# Reading an antibody interface with an ArsR family regulator

An arginine sits on a helix of our target, an ArsR family transcriptional regulator from Nitrososphaerota, where both chains of an antibody Fv reach it. What should surround such a residue and its neighbours? Every structure and binding outcome discussed here is computed, and none has been measured.

Target sequence: MDWPILTIVVVRDRLKQAILVAVADKEMMKIIECATVHPKSVISIIKETGISHSTAYRKIKWMLEEGLLFTEKIEITPDGKKFSLFKSTLKSIEIKYHEGKMTVQVEYNVNVLERTAERLFSLGPD

Starting Fv: VH: QVQLVQSGAEVKKPGASVKVSCKASGYTFTSRTINWVRQAPGQGLEWMGWIDPEFDESDYAQKVQGRVTMTADTSTSTAYMDLRSLRSDDTAVYYCARNGRGPDDSGMDVWGQGTTVTVSS VL: DIVMTQTPLSLSVTPGQPASISCKSSQSLEDDDVTGSFYWYLQKPGQPPQLLIYEISNRFSGVPDRFSGSGSGTDFTLKISRVEAEDVGIYYCMQETSDSSTFGQGTKVEIK

Binder residues carry H: for the heavy chain or L: for the light chain, and target residues have no prefix. Numbering runs sequentially along each chain, without an antibody numbering scheme.

Our arginine is R58. In the starting model it forms backbone hydrogen bonds with H:G102 and H:D105 of CDR-H3, and a salt bridge with L:E55. CDR-H2 gathers around Y57 and K61, while CDR-L1 and CDR-L3 meet the stretch from G50 to T55. Each round compares one swap with the working design, the best variant so far.

## Round 1: H:S106T

Plainly put, does H:S106T help or harm binding?

Prediction: It harms, and badly.

H:S106 in CDR-H3 only grazes R58, yet with threonine there is no reliable model of the complex. The added methyl group may crowd the loop, but so faint a contact cannot establish the cause. Serine stays.

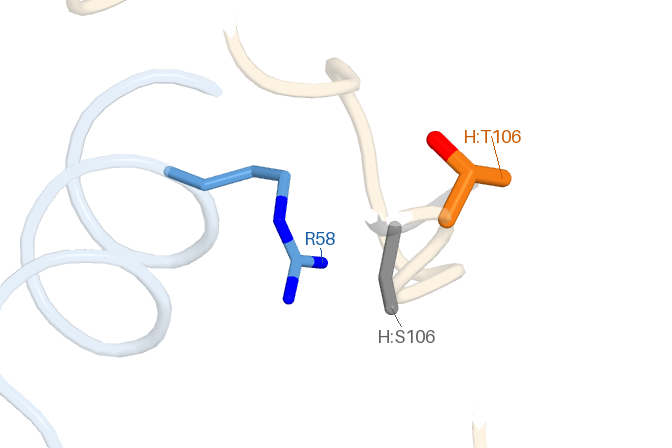
H:S106T beside R58, with the old side chain gray, the new one orange and the target residue blue. These views use one predicted model apiece and draw its polar contacts as dashes; the text counts only contacts that most of the models share.

## Round 2: H:G100K

Would you rate H:G100K positive, negative or null for affinity?

Prediction: Strongly negative, most likely.

H:G100, also in CDR-H3, lies at the fringe of R58, and the lysine variant cannot be placed with confidence. Glycine fits tight spaces and permits unusual backbone angles. Lysine may forfeit either advantage, while also bringing positive charge near an arginine. We keep glycine.

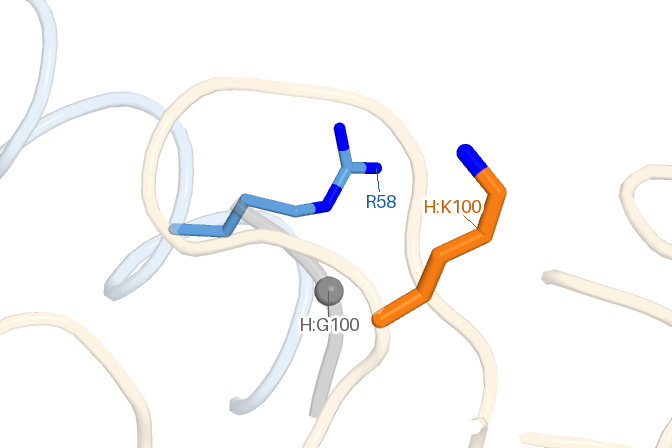
H:G100K near R58, with the variant laid onto the earlier design's pose.

## Round 3: L:E96T

Is L:E96T likely to reinforce the interaction?

Prediction: No, it is likely to undermine it severely.

L:E96 in CDR-L3 hydrogen-bonds to S54 on a target helix. With threonine, no dependable bound arrangement emerges. Threonine can form hydrogen bonds too, but it is shorter and uncharged, so perhaps it cannot do the carboxylate's job. The swap is dropped.

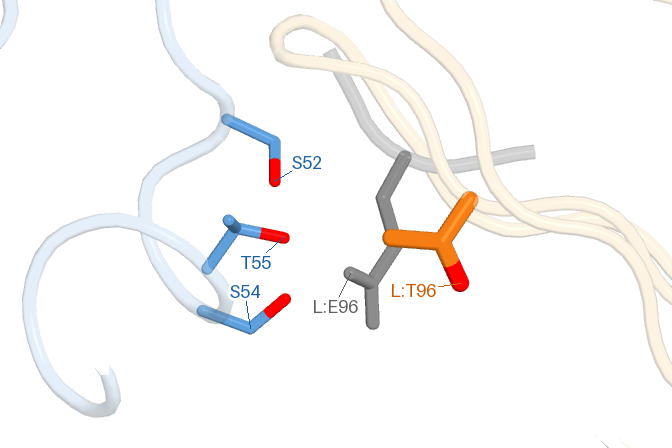
L:E96T with S52, S54 and T55.

## Round 4: L:E96W

Does L:E96W leave the target bound more firmly than the working design does?

Prediction: No, far less firmly.

The same hydrogen bond to S54 is at stake, and the placement again becomes uncertain. Since both a small and a large replacement fare poorly, we can infer that glutamate's combination of reach and charge matters more than bulk. L:E96 remains.

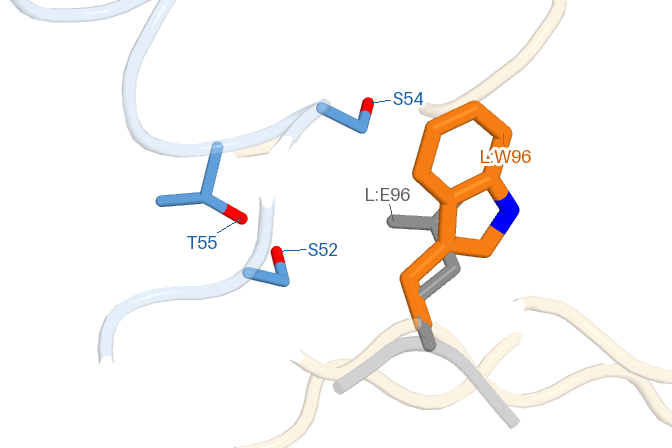
L:E96W with S52, S54 and T55.

## Round 5: L:S37E

What would you expect L:S37E to do to binding strength, if anything?

Prediction: Probably weaken it.

L:S37 in CDR-L1 hydrogen-bonds to T55. An acid might seem attractive with R58 nearby, but the variant yields no trustworthy complex. Glutamate may simply be too long for a place where a small hydroxyl fits. We retain serine.

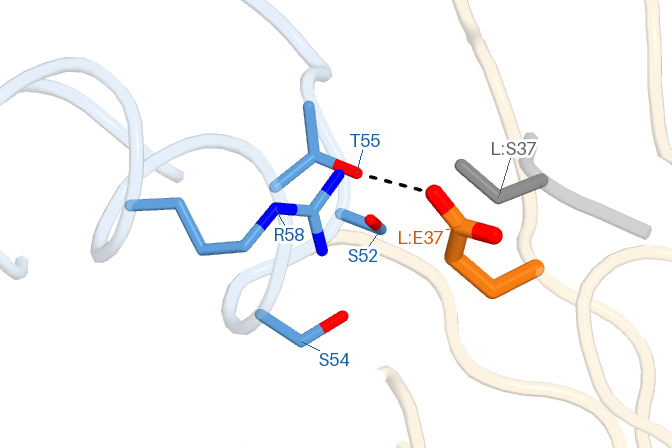
L:S37E among S52, S54, T55 and R58.

## Round 6: H:F55Y

How would you characterise the impact of H:F55Y on the bound state?

Prediction: The bound state is greatly destabilised.

H:F55 in CDR-H2 nestles against Y57, K61, L64 and F86. Tyrosine adds only a hydroxyl, yet leaves the docking unresolved. A plausible reason is that this largely nonpolar patch offers the hydroxyl neither room nor a partner to compensate for lost water. Phenylalanine stays.

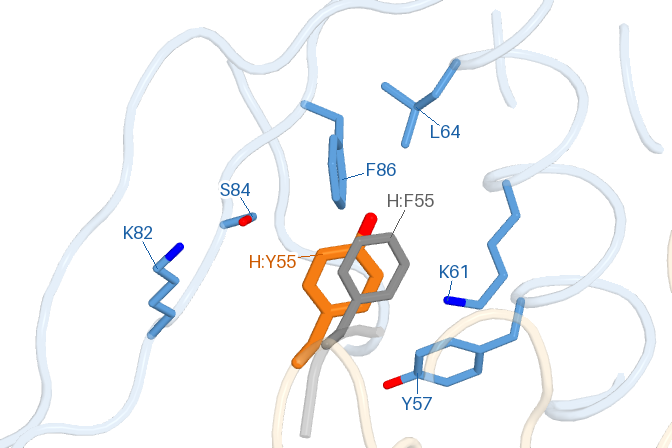
H:F55Y with Y57, K61, L64, K82, S84 and F86.

## Round 7: L:T35S

Does L:T35S help binding or harm it?

Prediction: It helps.

L:T35 in CDR-L1 rests against E27, hydrogen-bonds to K30 and pairs backbone to backbone with G50. Serine preserves the G50 bond and the E27 packing, hydrogen-bonds to E27 in place of K30, and also meets I51. Elsewhere, H:P103 gains a backbone hydrogen bond to R58.

Removing the methyl group may let the hydroxyl and its loop settle more comfortably. L:T35S enters the working design.

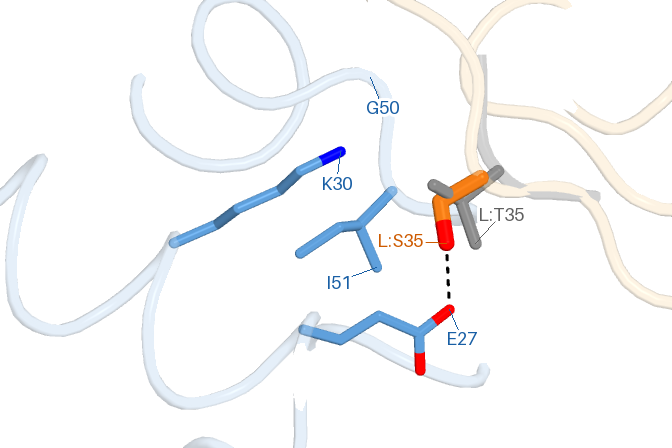
L:T35S with E27, K30, G50 and I51.

## Round 8: H:P103A

Is H:P103A positive, negative or null for affinity?

Prediction: Negative, most likely.

H:P103 in CDR-H3 lies against the hydrophobic V21, M28 and W62, and its backbone bonds to R58. Alanine retains only a glancing contact with R58. CDR-H2 also rearranges, with H:D52 losing its K61 salt bridge and gaining a hydrogen bond to Y57. The proline ring probably supplies both nonpolar surface and loop rigidity, and we keep it.

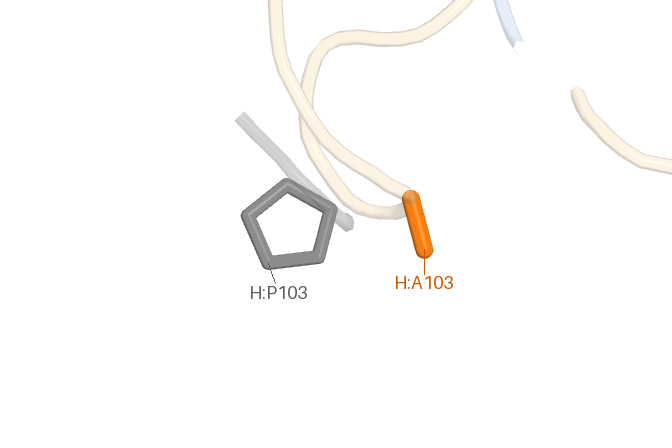
H:P103A with the old binder laid onto the new pose and no target residue close enough to draw.

## Round 9: H:N99S

Is the interaction likely to be reinforced by H:N99S?

Prediction: No, it is likely to be heavily undermined.

H:N99 in CDR-H3 merely brushes S54, but serine leaves no convincing bound structure. The contacts do not explain so large a loss, although asparagine might support the loop's shape. The working design is unchanged.

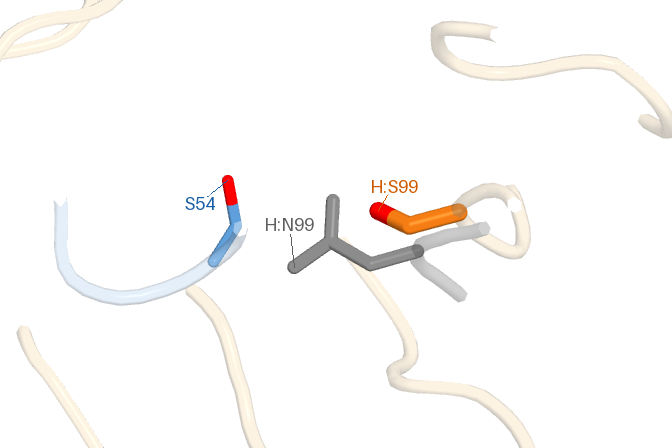
H:N99S beside S54.

## Round 10: H:G102N

What do you think: is the target held more firmly with H:G102N than by the working design?

Prediction: No, less firmly.

The backbone hydrogen bond from H:G102 to R58 gives way to a marginal contact. New packing of H:E57 against I43 and a backbone bond between L:S35 and S52 do not make up the difference. Glycine may allow the turn that presents this part of CDR-H3 to the arginine, and it stays.

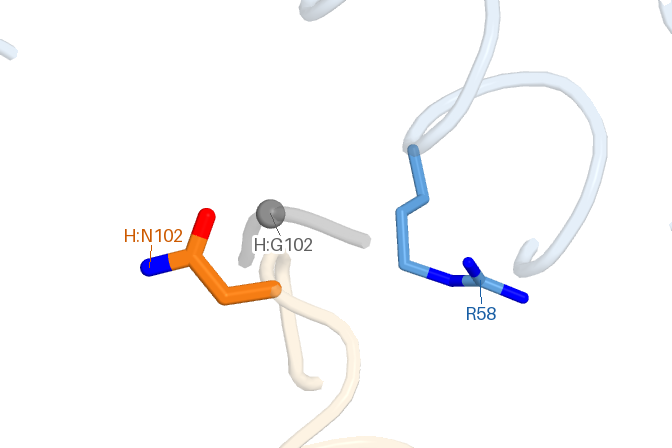
H:G102N near R58, with the old binder laid onto the new pose.

## Round 11: H:G100N

What, if anything, should H:G100N do to the strength of binding?

Prediction: Probably weaken it a great deal.

Where glycine skims R58, asparagine makes no consistent target contact. Packing is lost between H:F55 and K61, H:E57 and Y57, and H:P103 and M28, despite gains such as a hydrogen bond from H:S58 to K81.

Recall that lysine also fares badly here. Asparagine is neutral, so charge cannot explain both results, and a need for glycine's size or flexibility fits better. We keep H:G100.

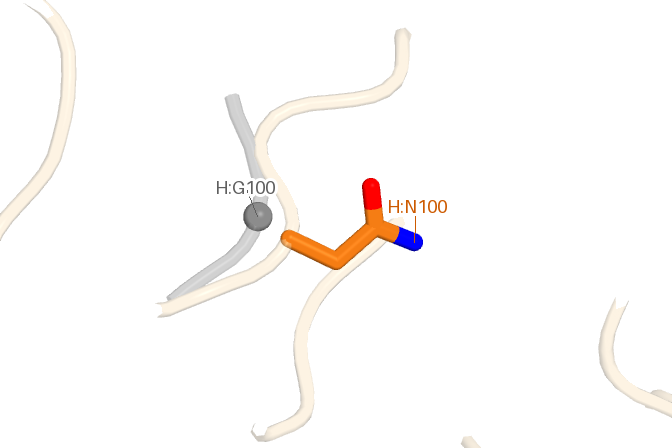
H:G100N with the old binder laid onto the new pose and no target residue near enough to show.

## Round 12: H:D104F

How does H:D104F affect the bound state?

Prediction: The bound state is stabilised.

H:D104 in CDR-H3 hardly reaches R58, whereas H:F104 forms a backbone hydrogen bond to it. H:E54 gains packing against K61, and L:E96 gains a hydrogen bond to S52. In exchange, H:P103 loses its M28 packing, H:D105 its backbone bond to R58, and L:S37 its bond to T55.

Because the new R58 bond uses the backbone, the ring may act partly by reseating the loop. H:D104F is carried forward with L:T35S.

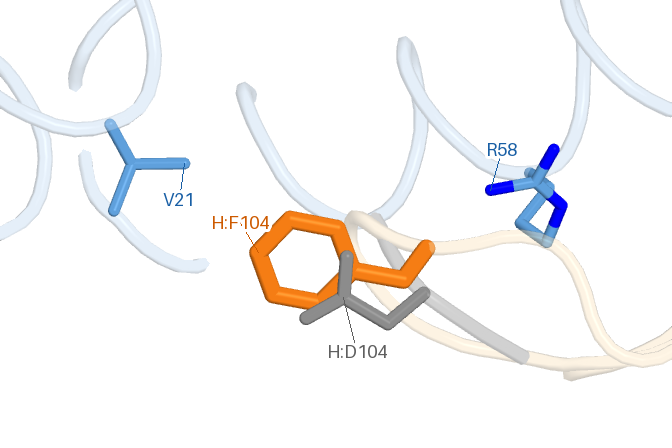
H:D104F with V21 and R58.

## Round 13: H:D105K

In plain terms, does H:D105K help or harm binding?

Prediction: It harms, by a wide margin.

H:D105 now sits just at the edge of R58. Lysine makes only faint contact with T55 and R58, and the binder shifts on the target. H:G102 and H:P103 lose their backbone bonds to R58, although H:E57 gains a salt bridge with K81. Repulsion between lysine and arginine is a reasonable inference. The swap is set aside.

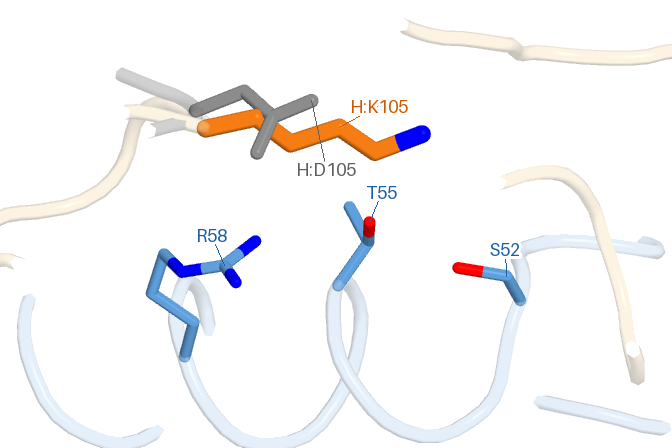
H:D105K with S52, T55 and R58.

## Round 14: H:D105E

How would you rate H:D105E for affinity: positive, negative or null?

Prediction: Positive, most likely.

Glutamate, like aspartate, only grazes R58. H:P103 recovers its packing against M28, while H:F104 loses its backbone bond to R58. These contacts do not clearly explain the gain. Taken with the lysine result, it suggests that negative charge suits this position and that extra length may ease the loop's fit. H:D105E is kept.

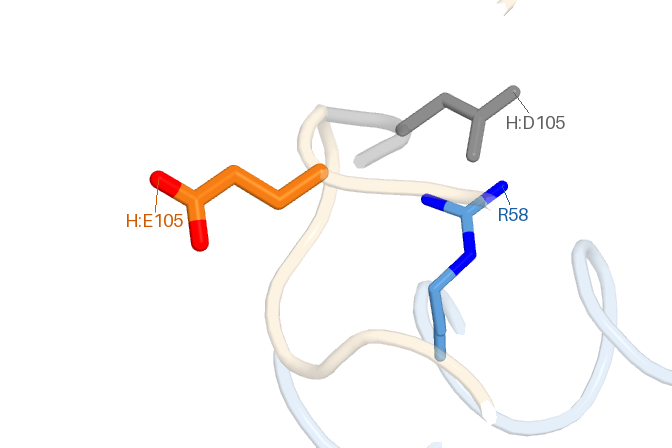
H:D105E beside R58.

## The design with L:T35S/H:D104F/H:D105E

The best design overall combines these three swaps. It is predicted to bind far better than the start, and its interface is modelled with confidence. In that model, H:F104 rests against V21 and H:N99 against S54.

Final Fv: VH: QVQLVQSGAEVKKPGASVKVSCKASGYTFTSRTINWVRQAPGQGLEWMGWIDPEFDESDYAQKVQGRVTMTADTSTSTAYMDLRSLRSDDTAVYYCARNGRGPFESGMDVWGQGTTVTVSS VL: DIVMTQTPLSLSVTPGQPASISCKSSQSLEDDDVSGSFYWYLQKPGQPPQLLIYEISNRFSGVPDRFSGSGSGTDFTLKISRVEAEDVGIYYCMQETSDSSTFGQGTKVEIK

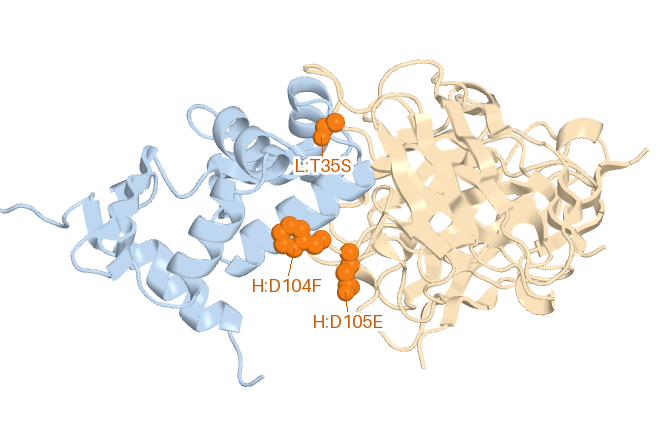
The whole final complex, with the target pale blue, the binder pale orange and the side chains of L:T35S/H:D104F/H:D105E as orange spheres.

## What does this target want from a binder?

The predictions favor a CDR-H3 that meets R58 through the backbone of H:G102 and H:P103. Around those bonds, nonpolar rings at H:P103 and H:F104 cover M28, W62 and V21, while H:R101 pairs with E65. Glutamate is the preferred residue of those tried at H:105.

In CDR-H2, the models place the aromatic H:W50 and H:F55 against Y57, with H:E57 hydrogen-bonding to it and the acids H:D52 and H:E54 pairing with K61. Of these, only H:F55 is tested by a swap. On the light chain, the predictions favor a small hydroxyl at L:S35 for E27 and a long acid at L:E96 for S54.

They argue against lysine near R58, larger residues in place of H:G100 or H:G102, trimming H:N99 or H:P103, a hydroxyl on H:F55, and glutamate in place of L:S37. Even H:S106, which scarcely meets the target, is predicted to tolerate an extra methyl group poorly.